# Antibody variants against ribosomal protein uS9

The target was small ribosomal subunit protein uS9 from the Parcubacteria group, possibly a single domain of it.

Target sequence: MVNASEKIEEKYRAIGRRKSTSSRVLITMGEGKITINGRPLKEYLGYFEYQDIILAPLRKVNKEEKLDVSVKVSGGGTKGQAVAIQHGIARALVKFDEDFKKILKAEGFLTRDPRIKERKKPGKRGARRGQQWKKR

Starting antibody Fv, numbered sequentially along each chain: VH: EVQLQESGPSLVKPSQTLSLTCSVTGDRIIFILLSWIRKFPGNKLEYMGYIVRKDRHGYHPSLKSRISITRDTSKNQYYLQLNSVTTEDTATYYCASNGTRVWGAGTTVTVSS VL: DIVLTQSPATLSVTPGDSVSLSCRASQSISDDLHWYQQKSHESPRLLIKYADTLMSGIPSRFSGSGSGTDFTLSINSVETEDFGMYFCQQAKEYIRTFGGGTKLEIK

Modelled complex:
């Protein structure tokens, strides 16, 4: 006799980061639902550019309409949040399937890249006097 | 694009086990939330259950004692078993991928003596 | 269990009429509601996802609205190819449920 199984589905979690921004990402199998801080993606971030940043890793592995994504994000501005979420999604996708790692790394989605505007030198902080890397 | 095809018998006798296969092309089934749905002669749809990675699954409460949903990743196929069928199980059976985004063509199963 | 109640059960119209189909959920499902069309001898076709998002390739005369418990599918100027069954479906839980359907038929 086959009983109703648990509603527990496989869940894949990761943390994404960008400067002072942190995202907690959860990926499950589904049909492409994306929520951020309890709200649909397009409601949380109205600008298509930021939505595209978030969707890019899913699109690259062709899973945008196959996986559900739930995000809790804090800190930073909206672009920083979009980048932190992208990073978290990419890391969660690697946990979902290790075969994604090579292509996601090649696209730069797995890197907490130092800031493009600032020289990247890890170390102490202070008016660029030996500040450790933060970006780039 | 994901494509699905149901196959199996069109006639099953009462008390027997109904067995259906869903063959999938266009992606590997390890990435697909697969659903089984049936439509009764009165145009009523019933979601029967789903299967996801590591064979985790869930079934409609009314079916949980007689249903089994399984898969074979090497063949890229999903399977439905429904035990102890009655004439009330006469329906068109569908598999659907990505939750219920893409549906197979359906297969009509009649349960009759 | 999340129960979806569709009304009316049957809607008889003349091509060119505009219609609204109702779906009510027994508890809040936010925007996790999909609308399907099924014509005779065809598989269900997804028209609208997440209450209001029209699927690619679906005519713009179709639209959806609602959130929480009350949802509406609207067809502006019904065409002859639109007759058939319409189902709502909740996607809040992994075990989906369907409404009982609305039959759209020619008067």
């Amino acid at each position: 006799m086959v009983n109703a199984s648990e509603k527990i589905e496989e869940k894949y979690r990761a943390i994404g980061r960008r400067k002072s921004t942190s995202s907690r990402v959860l990926i499950t199998m589904g049909e492409g639902k994306i929520t951020i801080n309890g709200r649909p993606l397009k409601e949380y971030l109205g600008y298509f550019e930021y939505q595209d940043i978030i969707l890019a890793p899913l699109r690259k592995v062709n899973k945008e309409e196959k996986l559900d994504v739930s995000v809790k994000v804090s800190g930073g501005g909206t672009k920083g949040q979009a980048v932190a979420i992208q990073h978290g999604i990419a890391r969660a996708l690697v946990k979902f399937d290790e075969d994604f790692k090579k292509i996601l790394k090649a696209e730069g989605f797995l890197t907490r890249d130092p800031r493009i505007k600032e020289r990247k030198k890890p170390g102490k902080r202070g008016a660029r006097r030996g500040q450790q890397w933060k970006k780039r | 694009e994901v494509q699905l095809q149901e196959s199996g018998p069109s006639l099953v006798k009462p008390s027997q086990t109904l067995s259906l296969t869903c063959s999938v092309t266009g992606d590997r089934i390890i990435f697909i939330l697969l659903s089984w749905i049936r439509k009764f002669p009165g145009n009523k749809l019933e979601y029967m259950g789903y299967i996801v990675r590591k064979d985790r699954h869930g079934y409609h409460p009314s079916l949980k004692s007689r249903i089994s949903i399984t898969r074979d990743t090497s063949k890229n196929q999903y399977y439905l078993q429904l035990n102890s069928v009655t004439t009330e199980d006469t329906a068109t059976y569908y598999c659907a991928s990505n939750g219920t985004r893409v549906w197979g063509a359906g297969t009509t199963v009649t349960v009759s003596s | 269990d999340i129960v979806l109640t569709q009304s009316p059960a049957t809607l008889s119209v003349t091509p060119g009429d505009s219609v609204s189909l109702s779906c009510r959920a027994s508890q809040s499902i936010s925007d996790d509601l999909h609308w399907y069309q099924q014509k005779s001898h065809e598989s269900p076709r997804l028209l609208i996802k997440y209450a209001d998002t029209l699927m690619s390739g679906i005519p713009s005369r179709f639209s959806g609205s609602g959130s929480g418990t009350d949802f509406t599918l609207s067809i502006n100027s019904v065409e002859t190819e639109d007759f058939g069954m319409y189902f709502c479906q909740q996607a809040k839980e992994y075990i989906r449920t369907f409404g009982g359907g609305t039959k759209l038929e020619i008067k």

Every structure here, and every gain, loss or neutral effect, was computed rather than measured.

## The light-chain CDR3 loop

The first variant, light p.Tyr94Leu in CDR-L3, reduced predicted binding relative to its parent, the starting design. The tyrosine had rested against target Glu9 and hydrogen-bonded to the backbone of target Met29. Leucine, whose side chain cannot make such a bond, only grazed Glu9. Heavy Asp27 and Leu33 also lost packing, and the parent stayed.

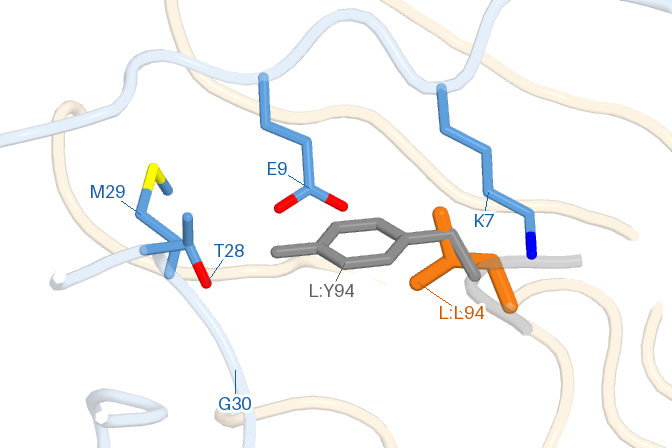
Light p.Tyr94Leu near target Glu9 and Met29, with the old side chain gray, the new one orange and target residues blue. Each close-up shows one of several predicted models, with close polar atoms joined by dashes; the text follows the consensus of the predictions, so the two can differ.

## Around the heavy-chain loops

Combining heavy p.Arg53Pro and p.Tyr59Phe in CDR-H2 with heavy p.Thr100Leu in CDR-H3 brought a large predicted loss. Heavy Arg53 had lain against target Met29 and Phe96, hydrogen-bonding to the latter's backbone, while heavy Tyr59 and Thr100 only brushed the target. Proline lacks arginine's reach and donor groups, a plausible cause, but the variant could not be reliably placed on the target.

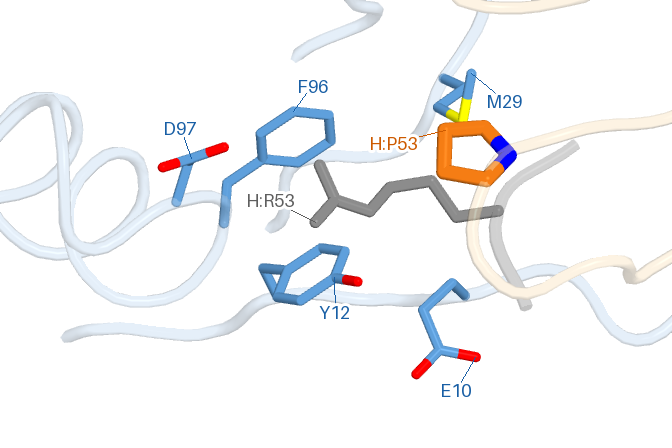
Heavy p.Arg53Pro near target Met29 and Phe96, with the variant overlaid on the parent's pose.

Heavy p.Ile32Met in CDR-H1, heavy p.Tyr59Leu and heavy p.Arg101Tyr in CDR-H3 were together predicted to be severely damaging. Of the residues replaced, only Arg101 had been well engaged, hydrogen-bonding to the backbone of target Glu31 and pairing with target Glu65. Losing its positive charge may have mattered, though no dependable model of the complex emerged.

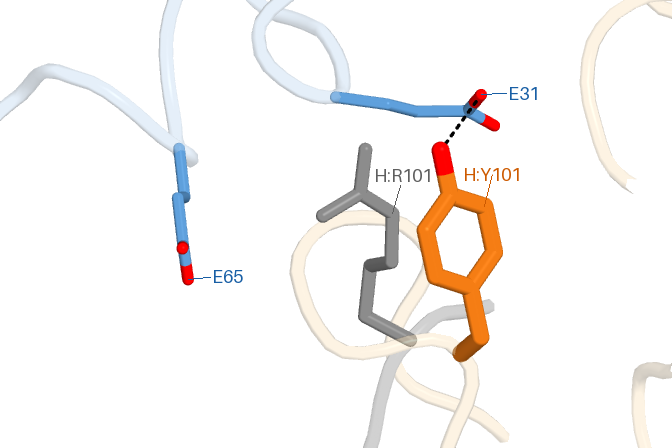
Heavy p.Arg101Tyr with target Glu31 and Glu65.

Predicted affinity fell sharply with heavy p.Ile30His in CDR-H1, heavy p.Asn98Ser in CDR-H3 and light p.Asp32Gln in CDR-L1. In the parent, heavy Ile30 skimmed the surface near target Phe96, heavy Asn98 leaned on target Lys66, and light Asp32 formed a salt bridge with target Lys33. Neutral glutamine could not preserve that pairing, but with the variant's placement uncertain, no swap could be singled out.

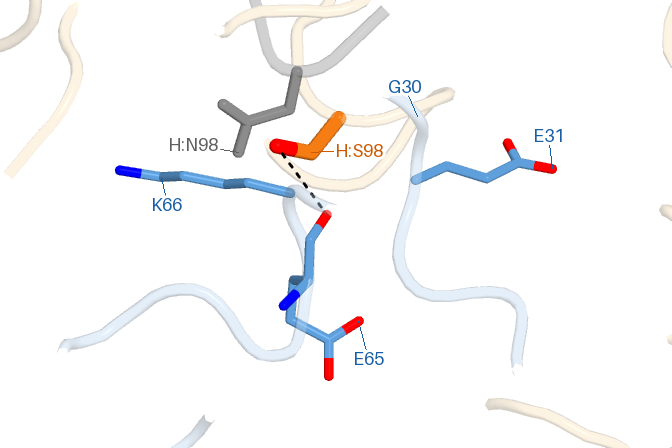
Heavy p.Asn98Ser near target Glu31, Glu65 and Lys66.

The next variant carried heavy p.Val52Thr in CDR-H2, heavy p.Tyr59Asn and light p.Asp31Thr in CDR-L1, and predicted binding improved. Heavy Val52 had sat against target Met29; threonine, similar in shape but bearing a hydroxyl, hydrogen-bonded to target Glu10. Heavy Asn59 and light Thr31 made no lasting contact, giving up a faint touch on target Asn3 and a salt bridge to target Lys33, respectively.

Nearby, heavy Arg53 gained a salt bridge to target Asp97, while heavy Arg56 lost its own to target Glu10. The credit belonged to the swaps jointly, and all three passed into the new parent.

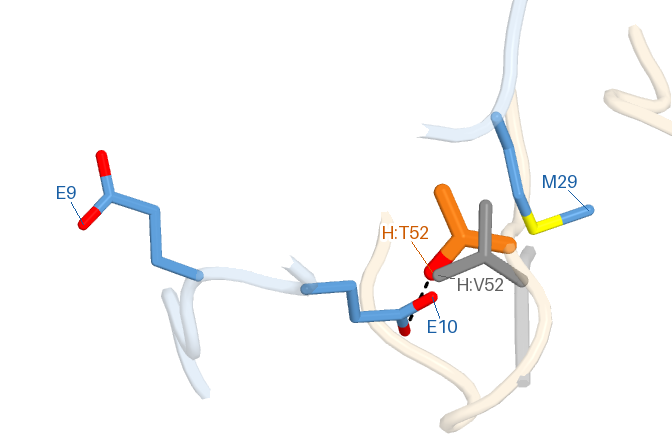
Heavy p.Val52Thr with target Glu9, Glu10 and Met29.

On that background, heavy p.Ile32Leu was predicted to stabilize the complex. Isoleucine had made only glancing contact with target Met29, whereas leucine settled against target Lys66. Branching farther from the backbone probably helped it reach the hydrocarbon portion of that lysine. This variant became the parent.

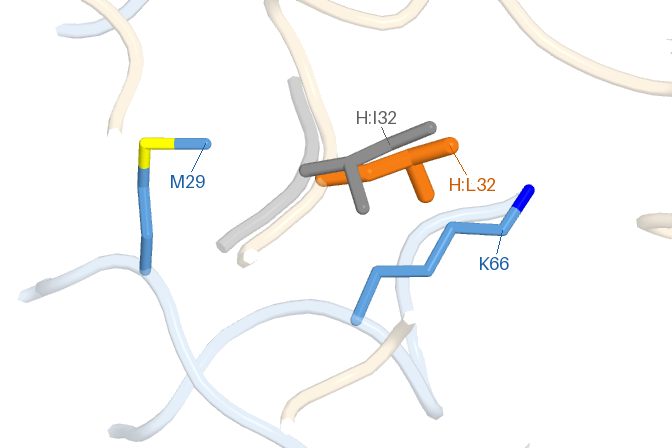
Heavy p.Ile32Leu with target Met29 and Lys66.

## Near target Glu31 and Lys42

Light p.Thr53Gln in CDR-L2 left predicted binding essentially unchanged. Threonine had only just reached target Lys42, and glutamine found no regular partner, suggesting a peripheral position. Heavy Asn98 and light His34 lost packing against target Glu31 at no evident cost. The swap was not kept.

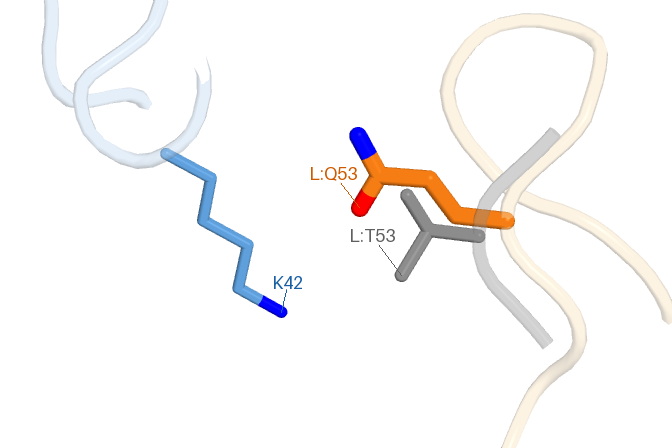
Light p.Thr53Gln with target Lys42.

Heavy p.Leu33Tyr in CDR-H1, light p.His34Phe in CDR-L1 and light p.Tyr50Asn in CDR-L2 were predicted to destabilize the complex greatly. Heavy Leu33 had fitted against target Met29 and Gly30. Light His34 and Tyr50 had both hydrogen-bonded to target Glu31, with the tyrosine also lying along target Lys33. Crowding and lost hydrogen bonds were both possible causes, but the modelled arrangement was too uncertain to tell.

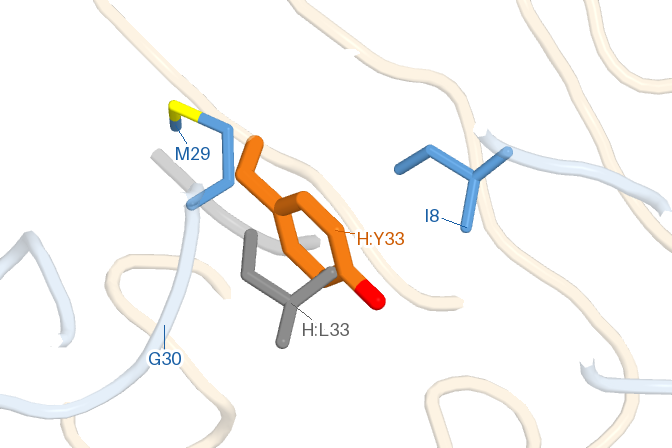
Heavy p.Leu33Tyr with target Ile8, Met29 and Gly30.

## Between target Met29 and Phe96

A steep predicted loss followed heavy p.Arg53Tyr with light p.Ala91His and p.Tyr94Ile, both in CDR-L3. Heavy Tyr53 met target Ile8 and Met29 but gave up arginine's bonds to target Phe96 and Asp97, and light Ile94 lost the hydrogen bond to target Met29. Light His91 hydrogen-bonded to target Glu31, which alanine had scarcely reached.

The antibody also moved, loosening the hold of heavy Asp27 and Phe31. The new contacts evidently did not compensate.

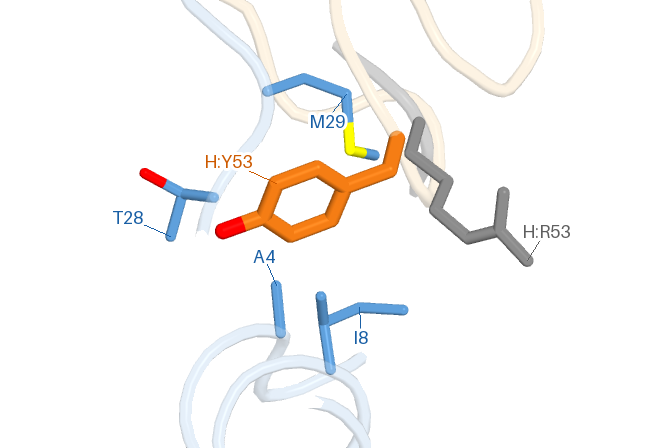
Heavy p.Arg53Tyr near target Ile8 and Met29, with the parent overlaid on the new pose.

Heavy p.Phe31His in CDR-H1 was predicted to be tolerated, with no clear gain. Phenylalanine had nestled among target Lys63, Phe96, Asp97 and Phe100. Histidine kept most of that packing and hydrogen-bonded to Lys63 and Asp97, perhaps offsetting its smaller, more polar ring. The parent retained phenylalanine.

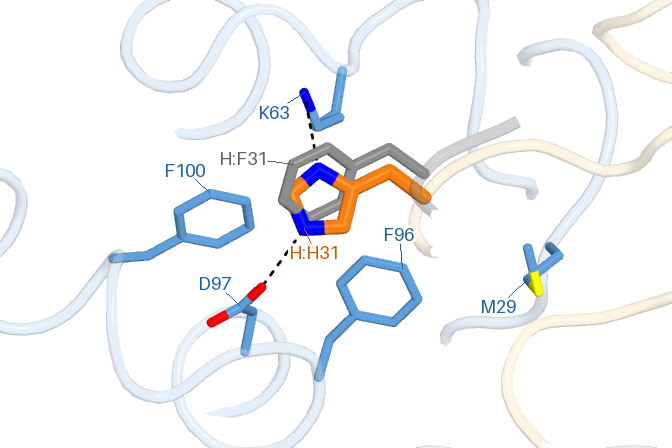
Heavy p.Phe31His among target Lys63, Phe96, Asp97 and Phe100.

## The CDR-L3 and CDR-H1 contacts

With light p.Arg96Asn in CDR-L3, predicted affinity decreased. The short, neutral asparagine could not replace arginine's salt bridge to target Glu31. The antibody settled differently, and light Tyr94 lost its hydrogen bond to target Met29, so the charge pair may have helped position the loop.

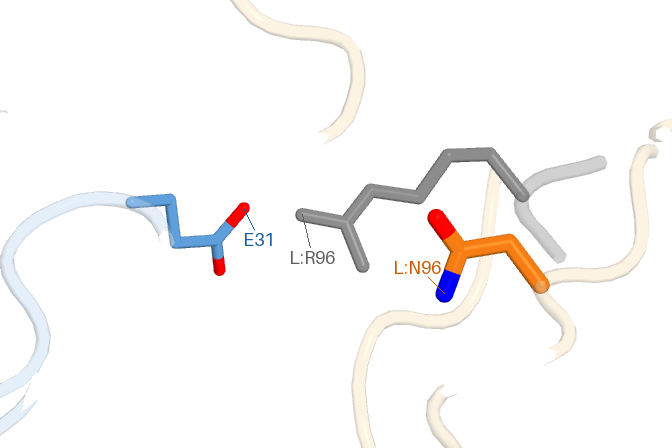
Light p.Arg96Asn with target Glu31.

Heavy p.Leu32Val, on its own, produced a large predicted loss. Leucine had been in contact with target Lys66, and the variant gave no trustworthy binding arrangement. Valine, smaller than both leucine and the original isoleucine, may have underfilled the site, although the contacts did not explain so big a drop.

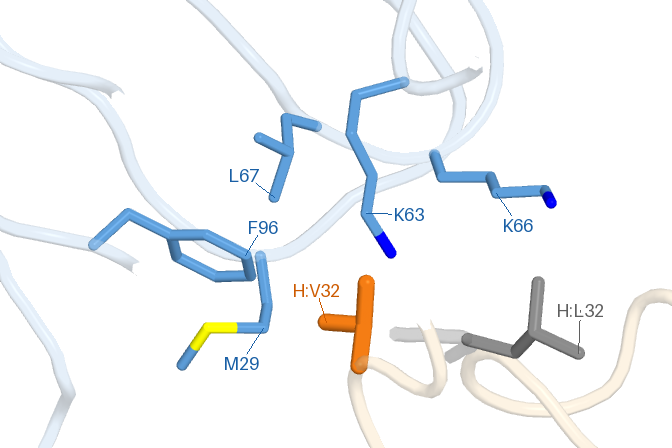
Heavy p.Leu32Val near target Met29, Lys66 and Leu67.

Predicted binding was greatly reduced by heavy p.Asp27Gly and p.Leu32Ser, both in CDR-H1, together with light p.Tyr94Val. These swaps removed the side chains that had formed salt bridges with target Lys63 and Lys66, leaned on Lys66, and bonded to target Met29, respectively. The variant could not be positioned with confidence, and each swap's share remained unknown.

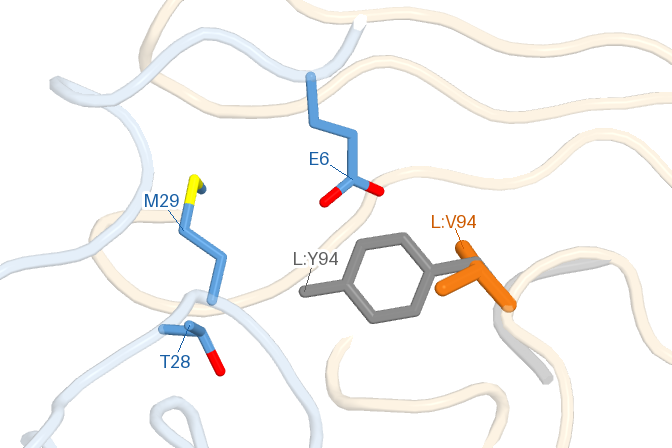
Light p.Tyr94Val near target Thr28 and Met29, with the variant overlaid on the parent's pose.

Heavy p.Phe31Ser was predicted to be damaging. Serine hydrogen-bonded to target Lys63 and still touched target Phe96, but lost phenylalanine's contact with target Asp97 and Phe100. Since histidine had been tolerated, a ring's bulk appeared to matter more here than polarity.

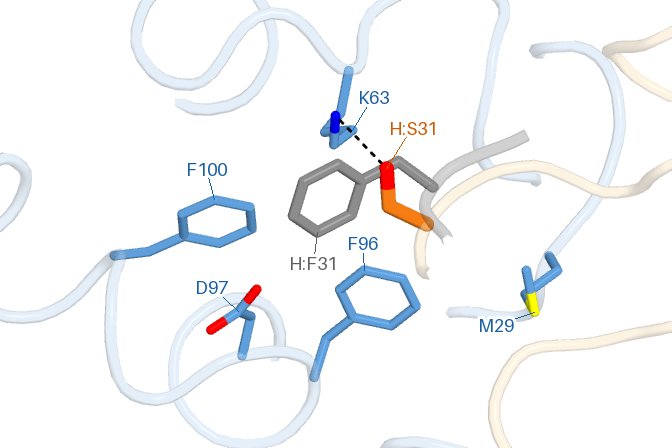
Heavy p.Phe31Ser among target Lys63, Phe96, Asp97 and Phe100.

Light p.Tyr94Phe lowered predicted affinity. Removing just the hydroxyl abolished the hydrogen bond to the backbone of target Met29, leaving the ring only grazing that residue and target Glu9. Heavy Asp27, Leu33 and Thr52 lost contacts too. Together with the leucine result, this pointed to the hydroxyl as the important feature.

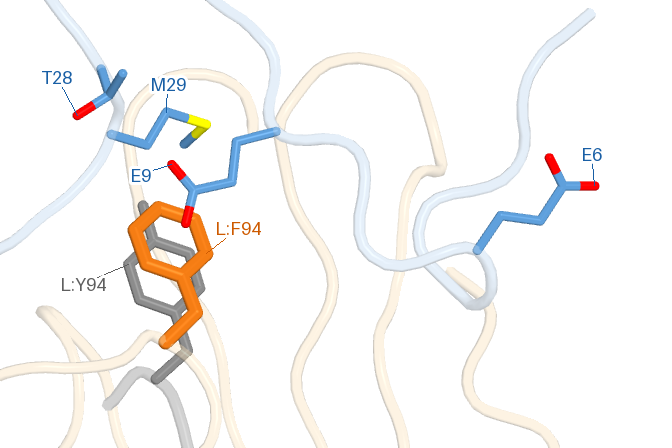
Light p.Tyr94Phe near target Glu9 and Met29.

## The interface as a whole

The best design carried heavy p.Ile32Leu, p.Val52Thr and p.Tyr59Asn with light p.Asp31Thr. Its predicted binding was far better than the starting design's, and its interface was modelled with confidence.

Final sequence: VH: EVQLQESGPSLVKPSQTLSLTCSVTGDRIIFLLLSWIRKFPGNKLEYMGYITRKDRHGNHPSLKSRISITRDTSKNQYYLQLNSVTTEDTATYYCASNGTRVWGAGTTVTVSS VL: DIVLTQSPATLSVTPGDSVSLSCRASQSISTDLHWYQQKSHESPRLLIKYADTLMSGIPSRFSGSGSGTDFTLSINSVETEDFGMYFCQQAKEYIRTFGGGTKLEIK

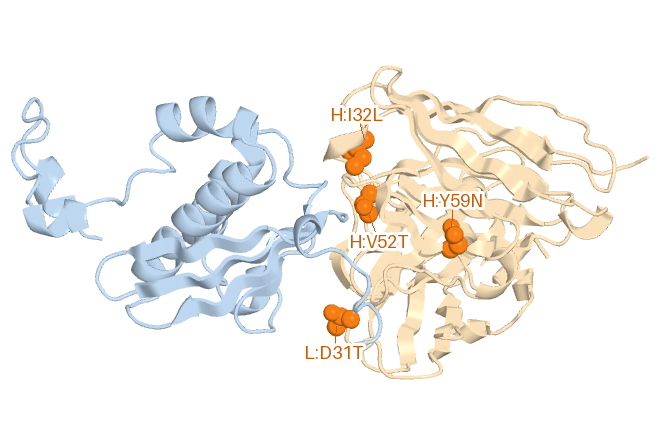
The final complex, with the target pale blue, the binder pale orange and side chains that differ from the start as orange spheres.

From single swaps, the predictions favored leucine at heavy 32 against target Lys66, and a ring, phenylalanine or histidine, at heavy 31 beside target Phe96 and Phe100. They also favored tyrosine at light 94 for the backbone of target Met29, and arginine at light 96 for target Glu31.

Less certain, because they changed only in combinations, were the remaining preferences. These included heavy Asp27 and light Asp32 facing target lysines, heavy Arg53 and Arg101 facing target acids, and heavy Leu33 against target Met29. Heavy Thr52 supplied a hydrogen bond to target Glu10, as light His34 and Tyr50 did to target Glu31.

Overall, the predictions favored close packing supported by complementary charges and well-placed hydrogen bonds. They argued against small side chains at heavy 31 or 32, losing the hydroxyl at light 94, and giving up the positive charge at light 96.